User: The target is a bacterial parvulin-like PPIase: MADQVGAAHILLMYAGSARSTATRSKEEALQQIKDMKTEIDNGADFGELAQQHSDCPSGASGGDLGTFGRGQMVPEFEQAAFSMEVGATSDVVETDFGYHLIQRTA
The starting binder is a nanobody, numbered sequentially along its chain: QLQLVESGGGLVQAGGSLRLSCTASGSDYSLGWFRQGPGKEREFVAVIFWVSGRTYYVDSVKGRFTISRDNAKNTLYLQMNSLKSEDTAVYYCAALEGIRLGASAYWGKGTRVTVSS

A model of the two together, with the target as the first chain:
């Protein structure tokens, strides 16, 4: 079991999610993040989609969050990141902030 | 802008209970408790999420601590039961601004809890 992992993410916030200024509905955010998962599964570059679409400031760096240990991220995010193989992209993950795709980078 | 003020700390014997409070000057934040024990880094204790209302706890306090909030009073609580000496720490209230626990611009001043044997 790794004590530290590296990950990148794409976040789509929606109207009413925590700290959101987004105007898209929750339903729209869910559909858009699912569409991005499909694009990534078909060969689209995760980092480019993060730069174009992520509501997190990390999007400017391709979604990169660097490395982190357990206890450092909200639980849904941590659970997904620590359960994935390096190189994999998660299914859609929901947190209080919106919908995520997570890519394990290390 | 957001102001957080903790209270309720004190000296308590092992096995005892305390309830901490944190008054917030605003709403719409997920709020959490963190603690820093002697010679240790600040660590996550518990969070209650604003949107979902779900609670989450570090494993060492599960079953003993309960986080709750009263939105009418803008007050966050931490009920601490079955206290152990390792629970001795300064307890901080903080607002979550993103997915990183502990990366907040909004912290209280802290309230000290000392658990004696």
């Amino acid at each position: 079991m790794a004590d530290q992992v590296g990950a990148a993410h794409i976040l789509l916030m929606y109207a009413g999610s925590a700290r959101s200024t987004a105007t898209r509905s929750k339903e729209e955010a869910l559909q858009q993040i699912k569409d991005m998962k499909t694009e990534i599964d078909n060969g689209a570059d995760f980092g480019e989609l993060a730069q174009q679409h992520s509501d997190c400031p990390s999007g400017a760096s391709g979604g990169d969050l660097g490395t982190f240990g357990r206890g450092q991220m909200v639980p849904e995010f941590e659970q997904a990141a620590f359960s994935m193989e390096v190189g994999a992209t998660s299914d859609v993950v929901e947190t209080d902030f919106g919908y995520h795709l997570i890519q394990r980078t290390a | 802008q957001l102001q957080l003020v903790e209270s309720g700390g004190g000296l308590v014997q092992a096995g005892g209970s305390l309830r901490l409070s944190c008054t917030a000057s605003g709403s719409d934040y997920s709020l959490g408790w963190f603690r820093q024990g002697p010679g240790k880094e600040r660590e996550f204790v518990a969070v209650i999420f604003w949107v979902s209302g779900r609670t989450y706890y570090v494993d060492s306090v599960k079953g003993r601590f309960t986080i709750s909030r009263d939105n009418a009073k803008n007050t966050l609580y931490l009920q601490m039961n079955s206290l152990k000496s390792e629970d001795t720490a300064v307890y901080y209230c903080a607002a979550l601004e993103g997915i990183r626990l502990g990366a907040s611009a909004y912290w209280g001043k802290g309230t000290r809890v000392t658990v004696s044997s």
All structures and outcomes here are model predictions, not experimental findings.

What does mutating binder Ala103 to Asp do?

Model: The design ranks higher and becomes the template, the basis for further mutations. Neither residue holds a steady contact with the target, and binder Ser30 loses its hydrogen bond to target Asp96, so the contacts don't explain the gain.

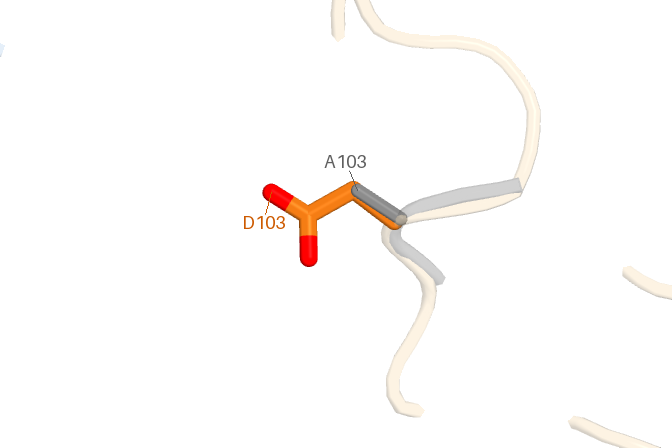
Ala103 to Asp, old side chain gray and new orange; target residues, otherwise blue, are too distant to appear. Only one of the repeated predictions is pictured each time, with dashes for its possible hydrogen bonds; the discussion ignores those that don't recur across predictions.

User: What about Tyr29 to Phe, Arg54 to Lys and Leu96 to Tyr?

Model: This step ranks far lower. Without its hydroxyl, Phe29 still rests against target Arg19 but loses the hydrogen bond. Lys54, though positive, drops the salt bridge to target Glu76. Tyr96 gains packing on target Val74, while binder Leu101 loses its own on target Met73 and Val74.

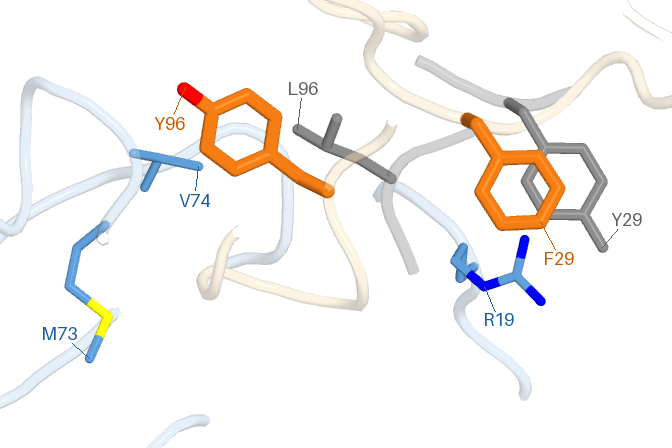
Leu96 to Tyr and Tyr29 to Phe, with target Arg19, Met73 and Val74.

User: And Ser30 to Asp, Leu31 to Met, Phe49 to Tyr and Trp50 to Ser?

Model: The ranking is about the same, so the template stays. Tyr49 trades packing on target Val74 and Pro75 for a hydrogen bond to target Glu76, and Asp30 sits near the like-charged target Asp96. Ser50 keeps the backbone hydrogen bond to that aspartate, while Met31 makes no lasting contact.

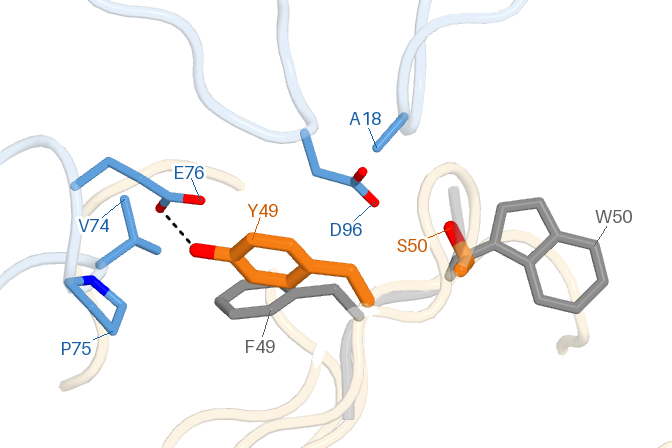
Phe49 to Tyr and Trp50 to Ser, with target Pro75, Glu76 and Asp96.

User: How do Asp28 to Asn, Glu97 to Ala, Ile99 to Val and Ala105 to Asp fare?

Model: The calculation favors them, and all four enter the template. Neutral Asn28 replaces a salt bridge to target Arg19 with a hydrogen bond between backbones. The shorter Val99 loses target Phe97 but keeps target Met73, Val74 and Phe77. Binder Ser30, Trp50 and Leu96 gain hydrogen bonds as Tyr29 loses one. No single mutation can take the credit.

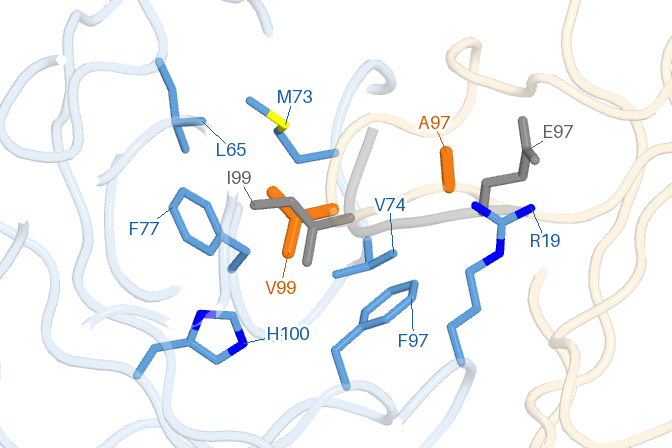
Ile99 to Val and Glu97 to Ala, with target Arg19, Val74 and Phe97.

User: What follows from Ser30 to Ile, Trp50 to Arg, Gly98 to Ile and Leu101 to Phe?

Model: Binding is predicted to weaken sharply. No reliable complex emerges, so the new contacts are unknown, though isoleucine's side chain cannot replace serine's hydrogen bond to target Asp96.

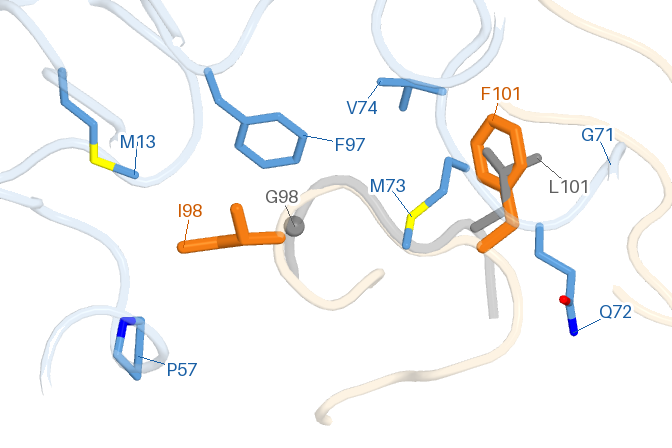
Leu101 to Phe and Gly98 to Ile, with target Gln72, Val74 and Phe97.

User: What about Gly98 to Leu alone?

Model: It is strongly disfavored by the calculation. Glycine only grazes target Val74 and Phe97, whereas leucine presses against target Leu11, Cys56 and Phe97. The added hydrophobic contact doesn't help, perhaps because the loop needs glycine's small size or backbone freedom.

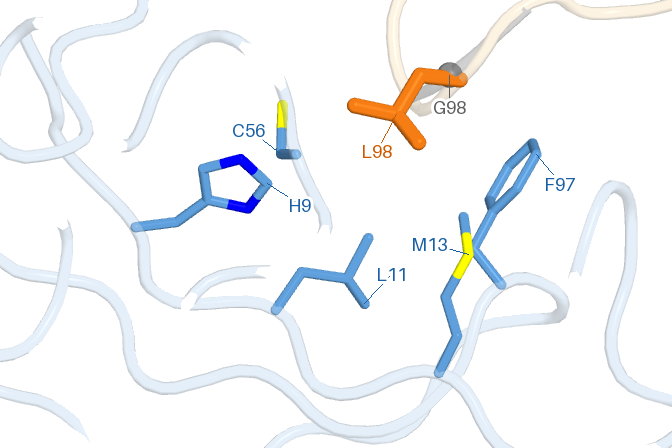
Gly98 to Leu, with target Leu11, Cys56 and Phe97.

User: And Trp50 to Arg, Val99 to Ile, Arg100 to Ile and Gly102 to Asn?

Model: Together they rank much lower. Ile99 reaches target Phe97 and His100, but Arg50 loses tryptophan's packing on target Ala18, and Ile100 gives up hydrogen bonds to the backbone of target Leu65 and Thr67. Asn102 finds no steady partner. The damaging change isn't isolated.

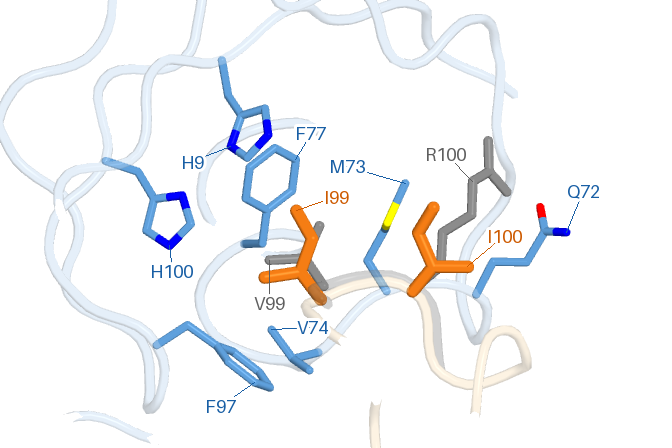
Val99 to Ile and Arg100 to Ile, with target Met73, Phe97 and His100.

User: How about Ser30 to Ala, Phe49 to Gln, Ala95 to Met and Leu96 to Arg?

Model: The calculation heavily disfavors this step and cannot place the binder with confidence. Possible costs include removing the ring that lies against target Val74 and Pro75, and putting a positive charge near target Arg19.

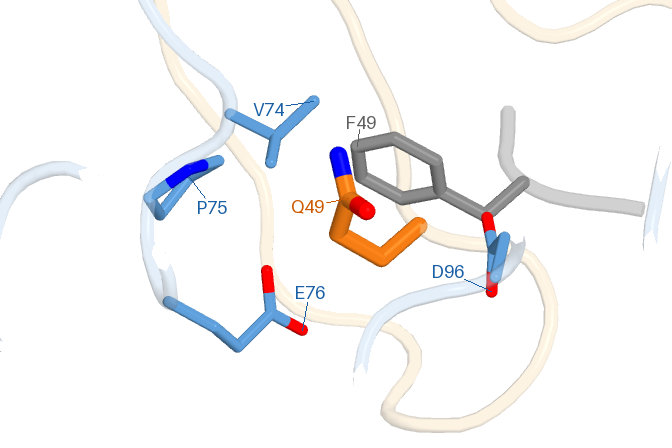
Phe49 to Gln, with target Val74, Pro75, Glu76 and Asp96.

User: What does Arg100 to Met do?

Model: Predicted binding is essentially unchanged, and the template keeps arginine. Methionine loses the hydrogen bonds to target Leu65 and Thr67 but still lies against target Met73. This suggests those bonds are dispensable and a nonpolar side chain can serve here.

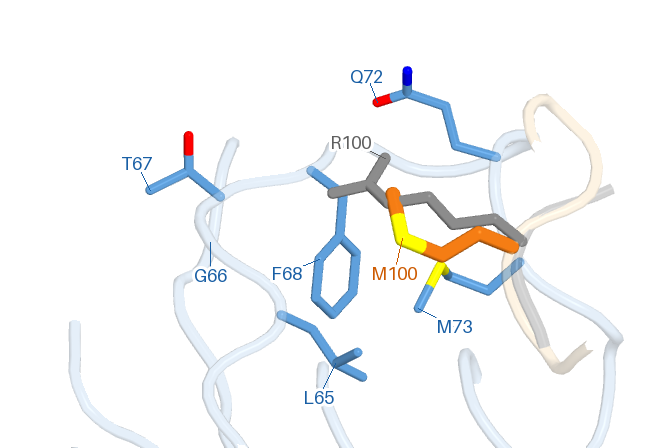
Arg100 to Met, with target Leu65, Thr67 and Met73.

User: And Phe49 to Tyr, Ser52 to Thr and Leu101 to Asn?

Model: That design ranks far lower, with no dependable binding arrangement. In the template, Leu101 nestles against target Gln72, Met73 and Val74. Polar asparagine may suit that largely greasy patch poorly, though the other mutations could contribute.

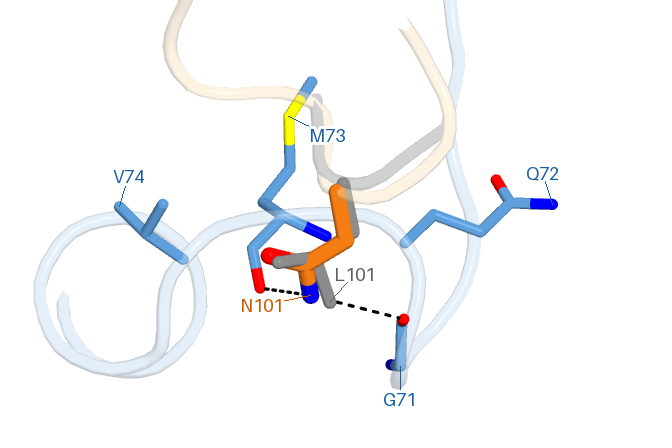
Leu101 to Asn, with target Gln72, Met73 and Val74.

User: What happens with Arg54 to Asn, Arg100 to Tyr and Tyr106 to Glu?

Model: They are predicted to weaken binding greatly. Glu106 turns packing on target Arg19 into a salt bridge, and Tyr100 retains contact with target Leu65 and Met73. Short, neutral Asn54 loses the salt bridge to target Glu76, which may be part of the cost.

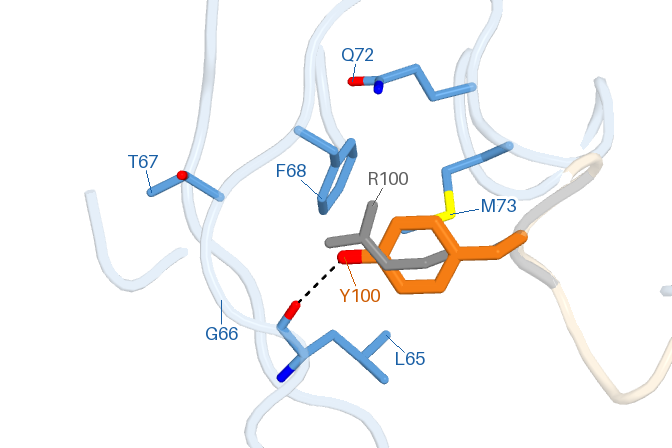
Arg100 to Tyr, with target Leu65, Thr67 and Met73.

User: And Trp50 to Arg, Arg54 to Ser, Ala97 to Asp and Asp105 to Glu?

Model: This step ranks lower. Arg50 adds a hydrogen bond to target Ser17, and Asp97's backbone adds one to target Arg19, while Glu105 has no steady contact. These gains may not offset the losses, which include packing on target Ala18 and, again, the bridge to target Glu76.

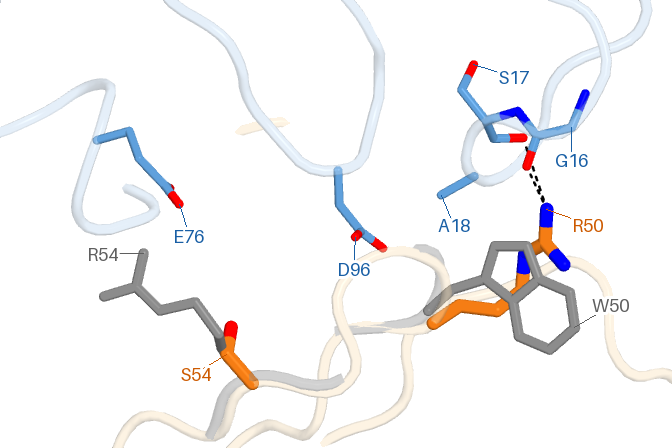
Trp50 to Arg and Arg54 to Ser, with target Ser17, Ala18 and Glu76.

User: What about Gly98 to Met, Val99 to Met, Arg100 to Gln and Tyr106 to Asp?

Model: The combination ranks far below the template. Met98 reaches target Leu11, Met13 and Phe97, while Met99 leaves target Met73 and picks up target His9, Leu65 and His100. Gln100 keeps only the contact with target Met73, and Asp106 forms a salt bridge to target Arg19. Losing Gly98 is a plausible cause, since replacing it with leucine was costly on its own.

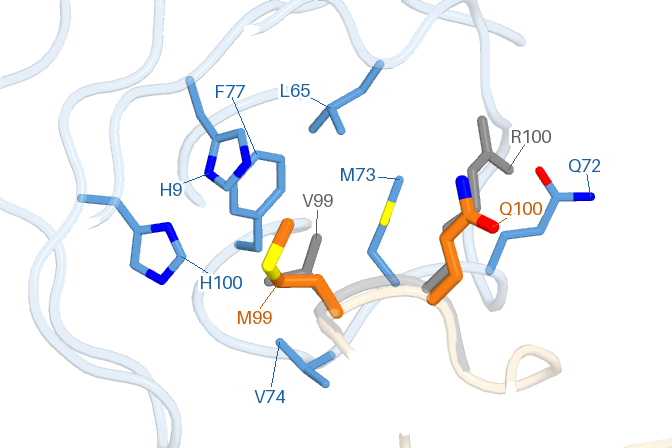
Val99 to Met and Arg100 to Gln, with target His9, Leu65, Met73 and His100.

User: How do Ser30 to Asp, Trp50 to Ala and Arg100 to Ile fare?

Model: They are predicted to strengthen binding and join the template. Ala50 keeps its backbone bond to target Asp96, and Ile100 stays against target Met73. Tryptophan's contacts with target Gly16 and Ala18 vanish, but binder Asn28 now bonds to target Ser17 and binder Val51 meets target Ala18. Asp30 trades a hydrogen bond for packing on the like-charged target Asp96, so the contacts don't fully explain the gain.

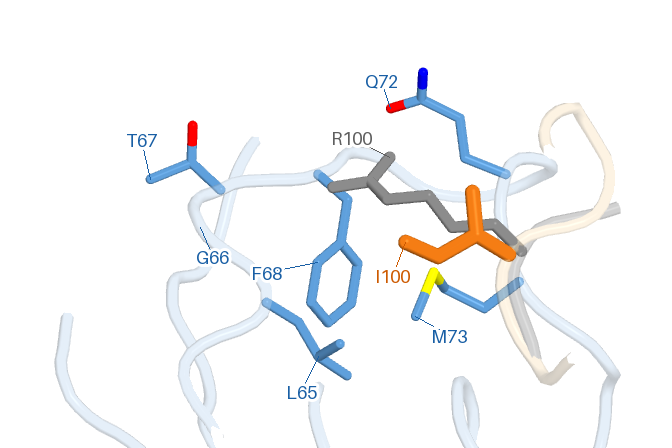
Arg100 to Ile, with target Leu65, Thr67 and Met73.

User: What does Asp105 to Tyr do?

Model: Predicted binding weakens sharply. In the current template, Asp105 forms a salt bridge to target Arg19, which neutral, bulky tyrosine cannot make. The variant's placement is uncertain, so the cost could come from the lost charge, the added size or both.

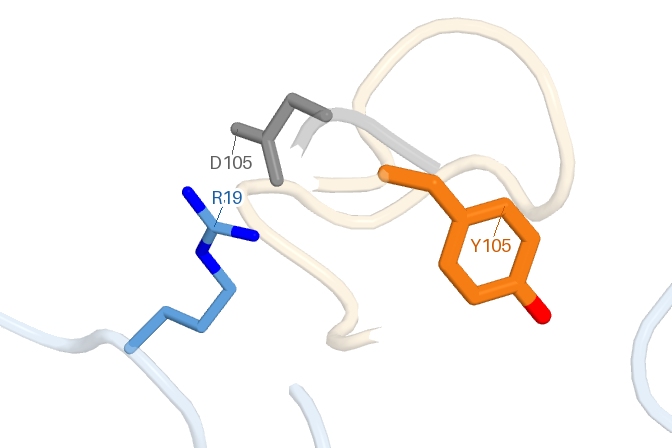
Asp105 to Tyr, overlaid on the template's complex, with target Arg19.

User: And Phe49 to His, Ala95 to Trp, Val99 to Arg and Tyr106 to Glu?

Model: This step is strongly disfavored by the calculation, and its modelled complex is too uncertain to show new contacts. Arg99 would bring a long, charged side chain to where valine meets the nonpolar target Met73, Val74 and Phe77. That is a likely mismatch, though it can't be separated from the other mutations.

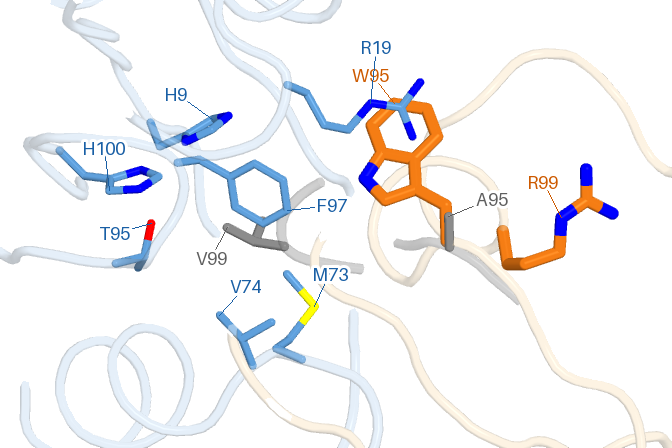
Val99 to Arg and Ala95 to Trp, overlaid on the template's complex, with target Arg19, Met73 and Val74.

User: What comes of Asn28 to Asp, Leu96 to Phe and Ile100 to Val?

Model: The design ranks much lower and settles into no trustworthy position. In the template, Asn28 lies along target Ser17, Ala18 and Arg19, Leu96's backbone bonds to that arginine, and Ile100 rests on target Met73. The starting design accommodated Asp28, while both steps with an aromatic ring at binder position 96 rank far lower, so the ring may be the problem.

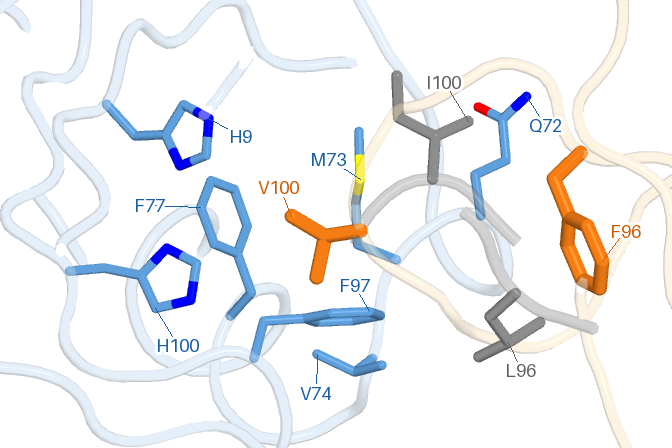
Ile100 to Val and Leu96 to Phe, with target Met73, Val74 and Phe97.

User: How about Phe49 to Met?

Model: It is predicted to weaken binding. Methionine still touches target Val74 and Asp96 but misses target Pro75, and binder Val51 loses target Ala18. Binder Tyr56 and Tyr106 gain contacts with target Glu76 and Arg19, respectively, without making up the difference. The flat ring probably covers this surface better than a flexible chain.

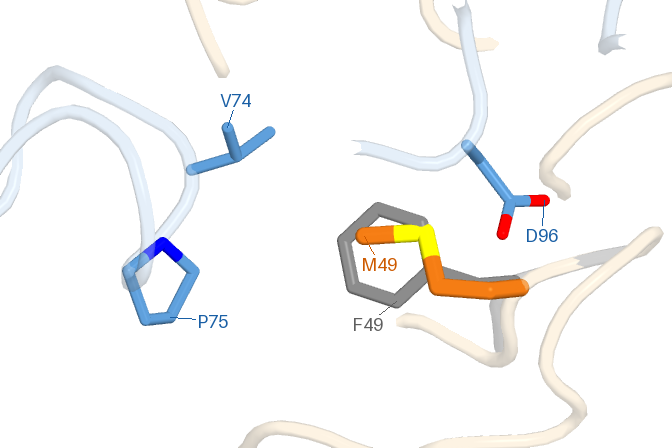
Phe49 to Met, with target Val74, Pro75 and Asp96.

User: Which design is best overall, and what does this target want from a binder?

Model: The best is the current template, which ranks far above the start and has a confidently predicted interface. It carries Asp28 to Asn, Ser30 to Asp, Trp50 to Ala, Glu97 to Ala, Ile99 to Val, Arg100 to Ile, Ala103 to Asp and Ala105 to Asp.

Its sequence is: QLQLVESGGGLVQAGGSLRLSCTASGSNYDLGWFRQGPGKEREFVAVIFAVSGRTYYVDSVKGRFTISRDNAKNTLYLQMNSLKSEDTAVYYCAALAGVILGDSDYWGKGTRVTVSS

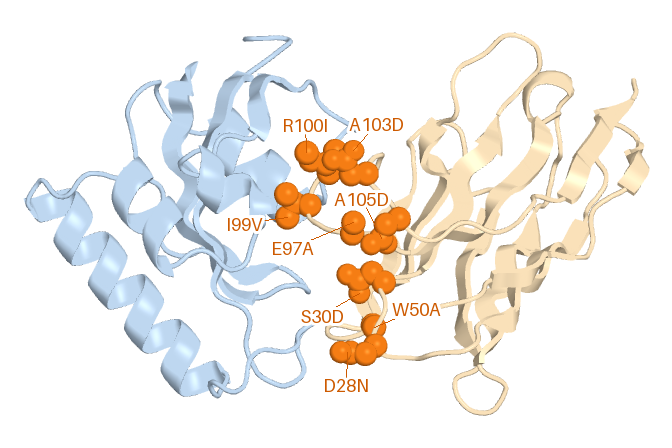
The whole final complex, target pale blue and binder pale orange, with side chains that differ from the start as orange spheres.

The predictions favor a nonpolar core, with binder Val99, Ile100 and Leu101 covering target Met73, Val74 and Phe77, held by backbone hydrogen bonds to target Gln72 and Val74. Binder position 100 also tolerates arginine or methionine. Nearby, they favor the ring of binder Phe49 against target Val74 and Pro75.

Polar contacts surround this core. Binder residues 50 to 52 hold target Asp96 through their backbones, which may be why a small side chain suffices at 50. The favored design also pairs binder Arg54 with target Glu76, and gathers binder Asn28, Tyr29, Leu96 and an acidic Asp105 around target Arg19.

The single mutations argue against bulk at binder Gly98, tyrosine at 105 and methionine at 49. Every step replacing binder Arg54, Leu96 or Leu101 also ranks lower, though always alongside other mutations. Overall, the predictions favor keeping this compact fit over enlarging side chains to reach more of the target.